The target was an acyl dehydratase from Pseudonocardia.

Target sequence: MSDHPLVGDPLGPVGHRPDAVELFQYSAVLWNSHRIHYDADYTRDVAGHPAVVVPGPLQGTYLEQLLTGWARPGRLVELRYRNRASAYVDEELLAHGRVLEVGTDGRTVRCEVWLATADGRTTTTGEGTVELGWT

Starting nanobody, numbered sequentially along the chain: QVQLVESGGGLVQAGGSLRLSCAASGFTLSGHIAAWYRQAPGKEREWVAAIDPDGDITRYADSVKGRFTISRDNAKNTVYLQMNSLKPEDTAVYYCNVLIILSGDEYYQYWGQGTQVTVSA

In silico complex, binder last:
């Protein structure tokens, strides 16, 4: 737990490996609203298998989990992120972060965050703000 | 300026019902995806339900399917979670979330401060 965060403090890494069931559960809401992954199948053959692209908002949930896990007790206030490269089902994705700013209250913390594959390809970058809590 | 404020939490007996509200201010909720999450002590925050911008499509975590209903009233700038047949394992702080999808693969999220739901046996 982060009692006294300092600028430059690392968050993570925290690993995730998305599977097809997880993507299916999220996609109906996103699909209807934005048509971002079912109409444009970003399939890449990997060892002779089609690979399904992981939706950007699902990648965002991994950054959310990094922030909420780091800030416990506490809460996520806001998160902004941008997808930089495709991520594929069954790839391990690592969520990372670093403290950018600590507010004068010592509890509002702005963090840089990013998601990368195990081989170092950055798929998503962003910034989140958390409020650390007291019990 | 941007705020999401949850309300409607409280203490309830198992089998009971609660309705949570999430009022948005500083932006218009219409056009954006809304969701509810929850976090129990010592556990990771988990997704509960989501609703598309028009209210036409809803999705639920398996643990709440059939018991919880997400809805929205865009004219009131508010999202709701109706929780029926509550169980002790539903005890958590419930958080409202709005996801804004911008062009160019950019996303923005706002989160509320949470409302406590406690379900006693």
């Amino acid at each position: 737990m982060s009692d006294h965060p300092l600028v430059g403090d690392p968050l993570g890494p925290v690993g995730h490996r998305p599977d097809a069931v997880e993507l299916f559960q999220y996609s109906a809401v996103l699909w209807n609203s934005h048509r971002i992954h079912y109409d444009a199948d970003y399939t890449r053959d990997v060892a002779g298998h089609p690979a399904v692209v992981v939706p950007g908002p699902l990648q965002g949930t991994y950054l959310e989990q990094l922030l909420t896990g780091w800030a416990r007790p506490g809460r996520l206030v806001e998160l902004r992120y941008r997808n930089r490269a495709s991520a594929y089902v069954d790839e391990e994705l690592l969520a990372h972060g670093r403290v950018l700013e600590v507010g004068t209250d010592g509890r509002t913390v702005r963090c840089e965050v990013w998601l990368a594959t195990a081989d170092g390809r950055t798929t998503t970058t962003g910034e989140g703000t958390v409020e650390l809590g007291w019990t | 300026q941007v705020q999401l404020v949850e309300s409607g939490g409280g203490l309830v007996q198992a089998g009971g019902s609660l309705r949570l509200s999430c009022a948005a201010s500083g932006f218009t909720l219409s056009g954006h995806i809304a969701a509810w999450y929850r976090q129990a002590p010592g556990k990771e925050r988990e997704w509960v339900a989501a609703i598309d911008p028009d209210g036409d499509i809803t999705r639920y975590a398996d643990s709440v399917k059939g018991r919880f209903t997400i809805s929205r009233d865009n004219a009131k700038n508010t999202v709701y979670l109706q929780m029926n047949s509550l169980k002790p394992e539903d005890t958590a702080v419930y958080y409202c979330n709005v996801l804004i999808i911008l062009s160019g693969d950019e996303y923005y999220q706002y989160w509320g401060q949470g409302t406590q739901v406690t379900v006693s046996a």

All structures and binding changes described here were computational predictions, and none was measured in the lab.

The first candidate, with I101V and Y107R in CDR3, was predicted to bind far less tightly than the starting sequence. Binder I101 had rested against target H34, while Y107 had lain across target G56, P57 and Y81 and hydrogen-bonded to Y81 and N83. The variant could not be placed reliably on the target. Putting a charge where a ring had covered a largely nonpolar patch was a plausible cause, though the swaps were not tested separately.

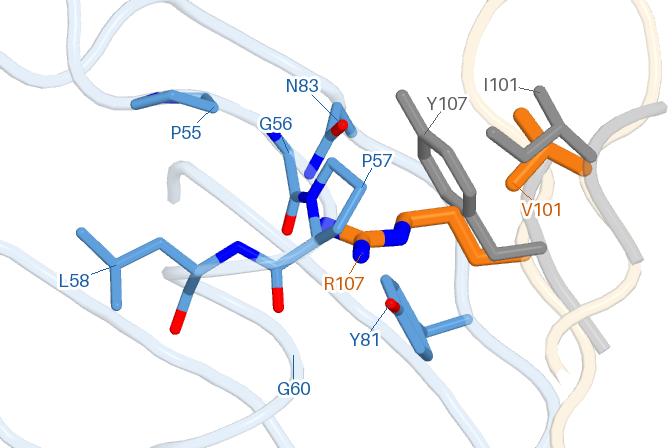
Y107R and I101V, laid onto the earlier pose near target G56, P57, Y81 and N83, with old side chains gray, new ones orange and target residues blue. In every panel, a dashed line is a polar contact in that particular model; the description keeps to bonds found in a majority of the models.

Bearing D105N and Y108F in CDR3, the binder had essentially unchanged predicted strength. N105 lost the packing against target N83 but kept the backbone hydrogen bond to it, and F108 leaned on target R80 as the tyrosine had. Neither the charge nor the hydroxyl seemed essential, and the parent sequence stayed.

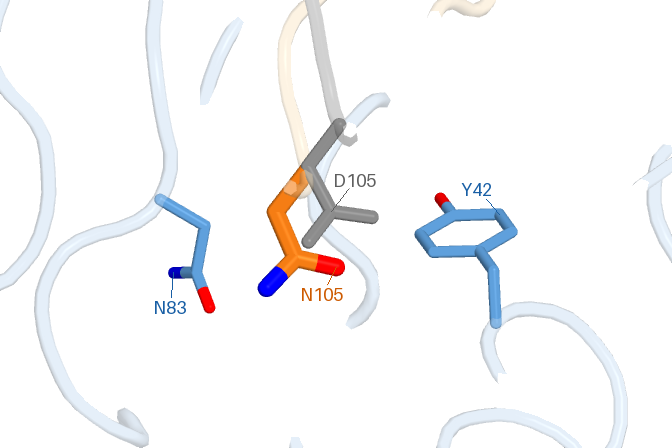
D105N beside target Y42 and N83.

With L29I in CDR1 and Q109A in CDR3, computed affinity improved, and this became the parent sequence. Binder residue 29 had no persistent target contact in either form. Q109 had hydrogen-bonded to target E64 and packed against E64, L79 and Y81, whereas alanine kept only the backbone bond to L79. Binder I57 and I101 also lost contact with target N32 and H34, respectively. These losses did not explain the gain, and neither swap could be credited alone.

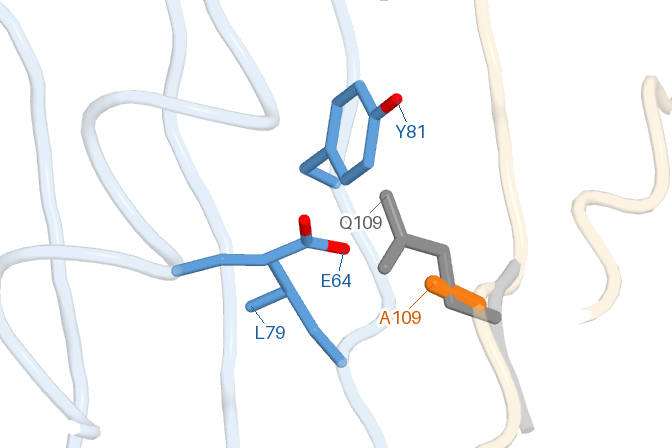
Q109A near target E64, L79 and Y81.

For I33L in CDR1 with D52K in CDR2, expected binding was on par with the parent sequence, which was retained. Binder L33 kept the isoleucine's contact with target L30 and also reached W31. Residue 52 lay against target W31 as either aspartate or lysine, suggesting that its charge mattered little in this pose.

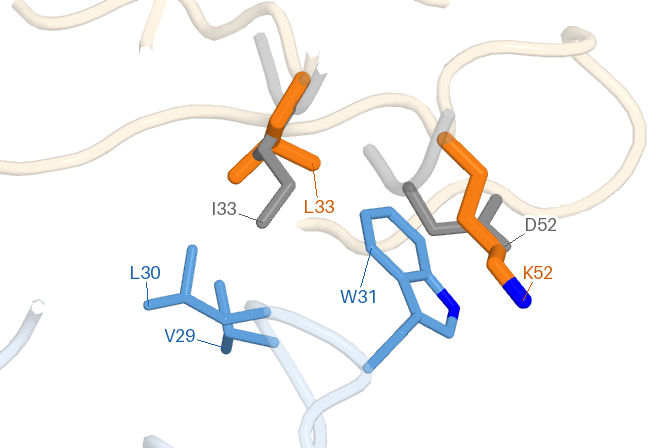
I33L and D52K beside target V29, L30 and W31.

G104P, alone in CDR3, brought a predicted gain in binding and was carried forward. Neither glycine nor proline held a steady target contact. Elsewhere, binder P53 and I57 regained contact with target S33 and N32, while D52 left target W31. Proline restricts the backbone, so it may have steadied the loop in a useful shape, but no direct contact accounted for the result.

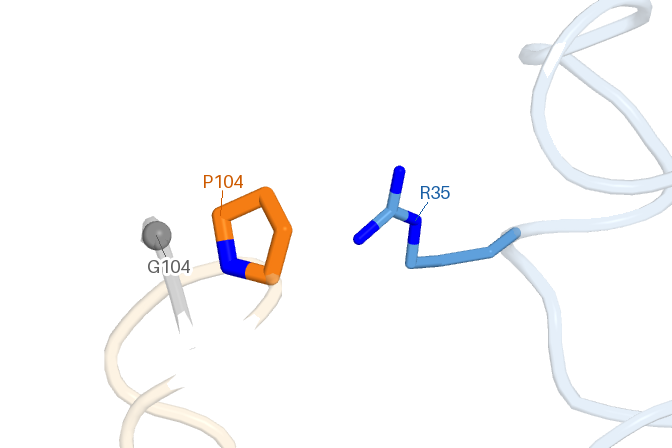
G104P near target R35.

With L99T in CDR3, modelled binding fell steeply, and the swap was dropped. The leucine had nestled against target P57 and Y81, whereas the shorter, more polar threonine made no lasting contact. Binder Y107 also lost its hold on target G56. This suggested that L99 both covered a hydrophobic patch and supported the nearby aromatic ring.

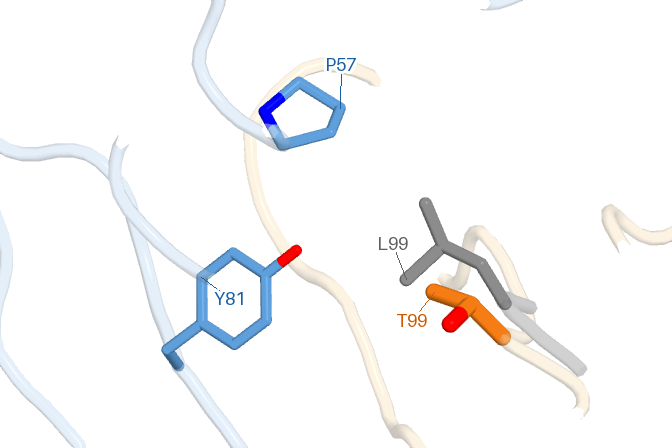
L99T next to target P57 and Y81.

The candidate pairing I33L in CDR1 with L99D in CDR3 was predicted to bind much less tightly than the parent sequence. Binder L33 sat more firmly against target L30, but D99 gave up the P57 and Y81 contacts and brought a negative charge close to target E64. Binder P53, I57 and Y107 lost contacts too. Since I33L had been tolerated in an earlier pair, lost packing and repulsion at 99 were the likelier causes.

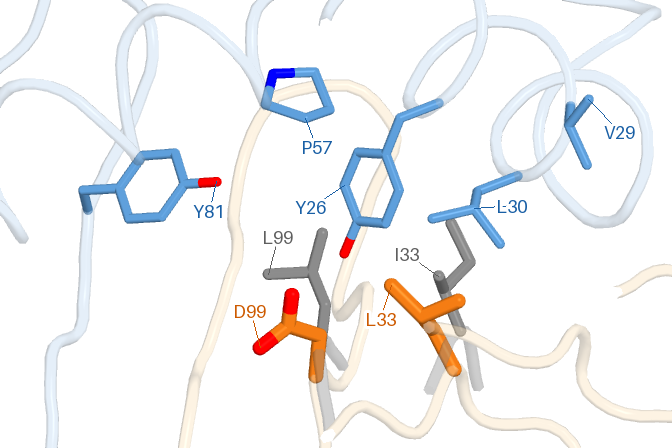
I33L and L99D with target V29, L30, P57 and Y81.

Carrying I57R in CDR2 and Y110P in CDR3, the binder had about the same computed strength, so neither was kept. Binder residue 57 moved from target N32 to W31, and P110 only grazed target V77 and E78, where the tyrosine had rested on E78. Binder I33 and A50 picked up target W31 and framework W47 reached V29, while P53 lost target S33 and L99 lost Y81. The gains and losses may have offset each other.

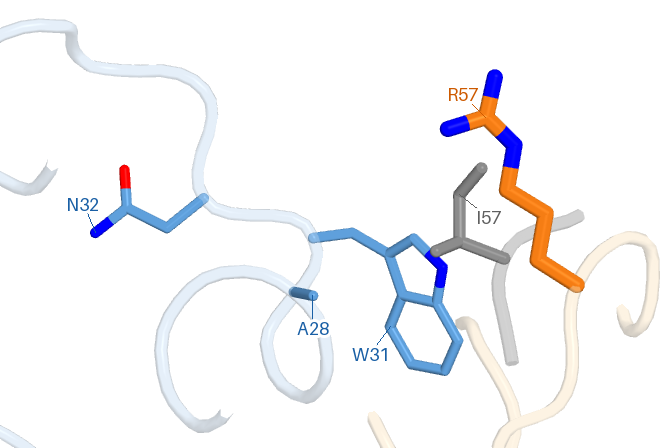
I57R near target A28, W31 and N32.

With D105G and Y110L in CDR3, predicted affinity rose, and the pair entered the parent sequence. G105 surrendered a salt bridge to target R82 but preserved the backbone bond to N83. L110 merely brushed target V77 and E78, in place of the tyrosine's firmer contact with E78. Glycine may have eased the turn beside P104, though the contacts did not explain the gain or show which swap produced it.

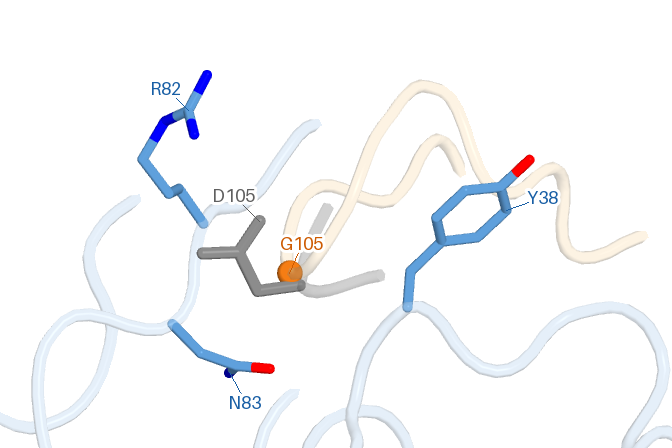
D105G beside target Y38, R82 and N83.

For Y107F with A109E, both in CDR3, expected binding was weaker than that of the parent sequence. F107 preserved the tyrosine's contacts with target G56, P57 and Y81. E109 kept the backbone bond to target L79, added packing against E64, L79 and Y81, and hydrogen-bonded to Y81, but it set its carboxylate near that of E64. Binder L99 also lost Y81. Repulsion or crowding at 109 seemed more likely to blame than the missing hydroxyl, although neither swap was isolated.

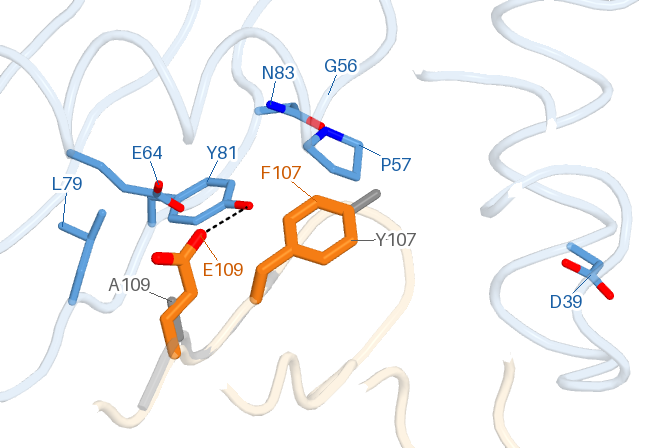
Y107F and A109E among target G56, P57, E64, L79 and Y81.

H32M in CDR1 together with G105V in CDR3 gave a predicted loss of binding, leaving the parent sequence in place. Binder residue 32 had no stable target contact before or after. V105 kept the backbone bond to target N83 and pressed against R82, while binder E106 lost its packing there. The branched valine may have displaced its neighbour or strained the turn, though H32M could have acted indirectly.

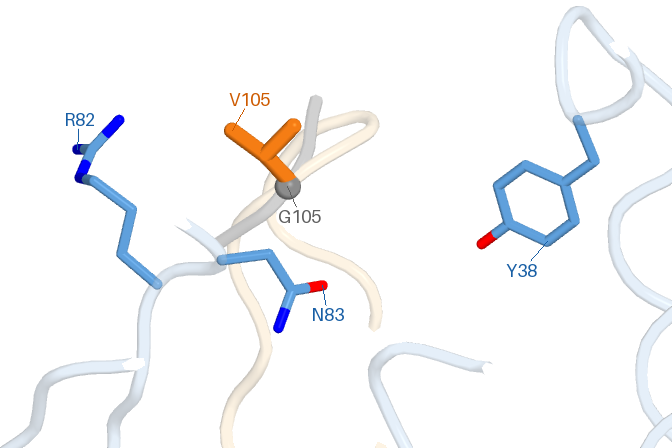
G105V near target Y38, R82 and N83.

With I51F in CDR2 and L99N in CDR3, computed binding dropped sharply, and the candidate was set aside. Binder residue 51 lost a faint contact with target V29, and N99 left P57 and only skimmed Y81. Binder I33 also lost target V29, and E106 its salt bridge to R80. A polar group again appeared to be a poor substitute for L99, although the bulky phenylalanine may have contributed.

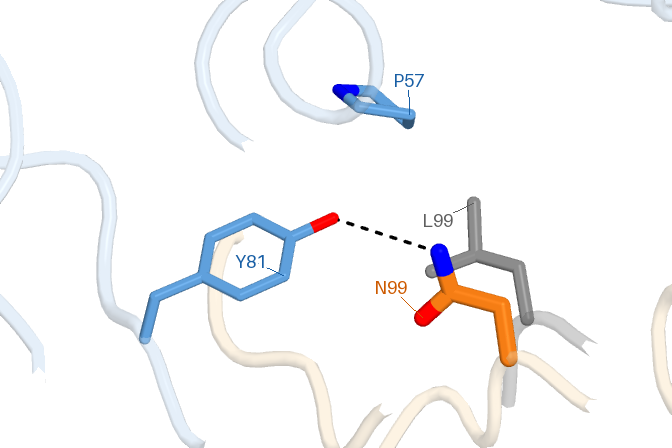
L99N beside target P57 and Y81.

The variant with P53I in CDR2 and L99V in CDR3 was predicted to bind less tightly than the parent sequence. I53 kept target S33, added a backbone hydrogen bond to it and reached I36. V99, however, lost P57 and hardly reached Y81. Binder I33 lost target V29, and W111 shifted from V77 to E78. The decline was milder than with polar residues at 99, consistent with valine being suitably hydrophobic but too short, though P53I may have cushioned it.

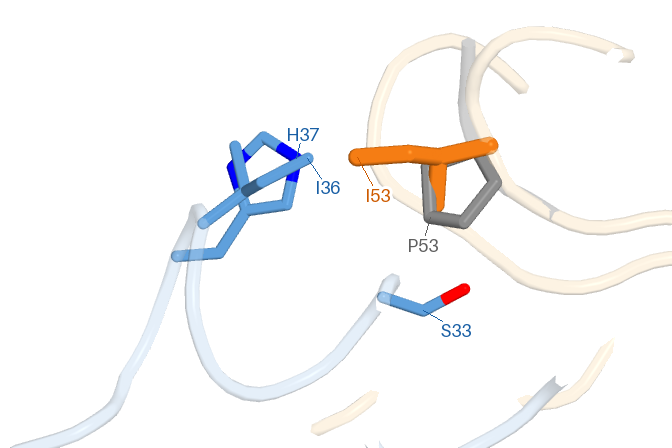
P53I near target S33, I36 and H37.

Bearing S103T and L110Y in CDR3, the binder had lower modelled strength, and both swaps were dropped. Residue 103 only grazed target R82 in either form. The restored tyrosine settled against target E78 again, and binder W111 gained a hydrogen bond to E64, so the contacts did not explain the decline. It hinted that leucine at 110 had helped earlier, but S103T left that uncertain.

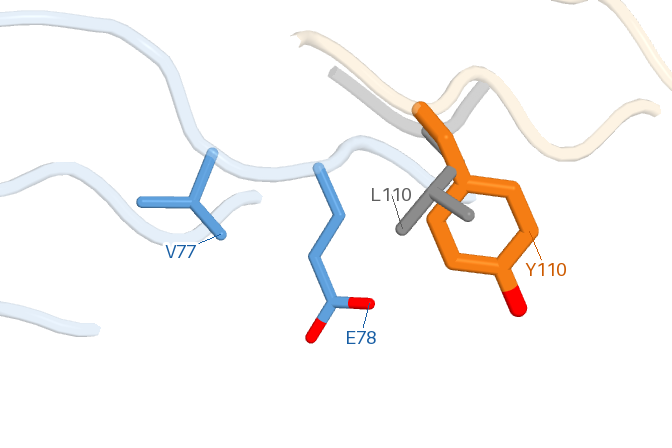
L110Y beside target V77 and E78.

With L102V in CDR3, computed affinity stayed on par with the parent sequence, which was kept. The leucine had lain against target R80, and the shorter valine had no regular target contact. That interaction apparently contributed little.

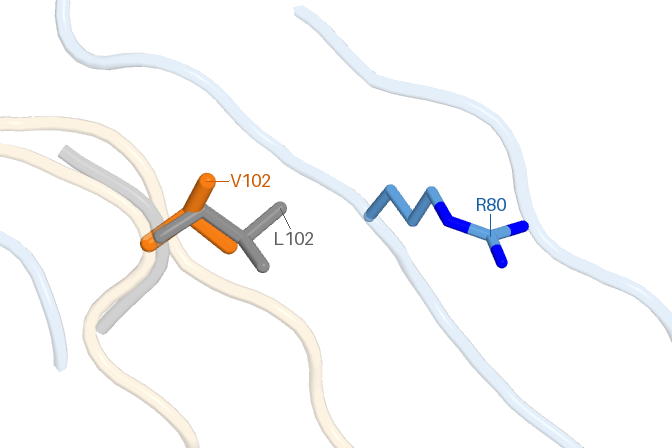
L102V near target R80.

For I57V in CDR2, expected binding also matched the parent sequence, and the swap was not adopted. Valine retained the isoleucine's contacts with target A28, V29 and N32, so the extra carbon seemed dispensable.

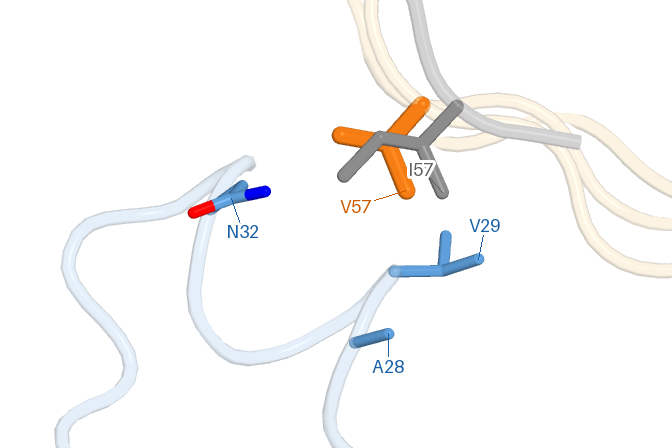
I57V against target A28, V29 and N32.

The best design overall carried L29I, G104P, D105G, Q109A and Y110L. It was predicted to bind far better than the starting nanobody, with a confidently modelled interface.

Final sequence: QVQLVESGGGLVQAGGSLRLSCAASGFTISGHIAAWYRQAPGKEREWVAAIDPDGDITRYADSVKGRFTISRDNAKNTVYLQMNSLKPEDTAVYYCNVLIILSPGEYYALWGQGTQVTVSA

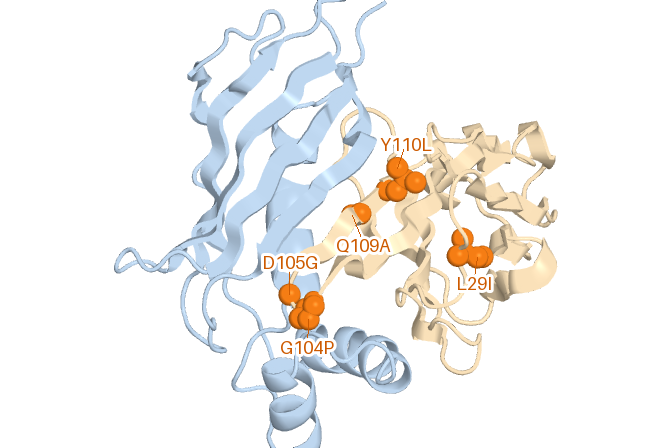
The final complex, with the target pale blue, the binder pale orange and side chains that differ from the start as orange spheres.

Taken together, the predictions favored a binder whose CDR3 and following framework ran alongside the target's strand from R75 to N83. Binder G105, Y107, A109, W111 and G112 made backbone hydrogen bonds to target N83, Y81, L79, V77 and R75, respectively. The clearest side-chain preference was leucine at binder 99, against target P57 and Y81, where every shorter or more polar replacement came with weaker predicted binding. Beside it, an aromatic ring at 107 covered target G56, P57 and Y81. Binder E106 paired with target R80 and R82, and W111 covered E64, L76 and V77, although neither was varied.

The predictions also favored proline at binder 104 and, less certainly because they arrived in pairs, glycine at 105, alanine at 109 and leucine at 110. The contacts of binder 33, 52 and 57 with the target's 28 to 33 stretch were more forgiving, as were positions 102 and 108. The features to avoid were short or polar side chains at 99, acidic groups near target E64, and probably arginine at 107 or a branched residue at 105. Extra contacts alone did not reliably improve predicted binding, and the gains came from swaps that added no firm contact of their own while preserving the backbone pairing and hydrophobic patch.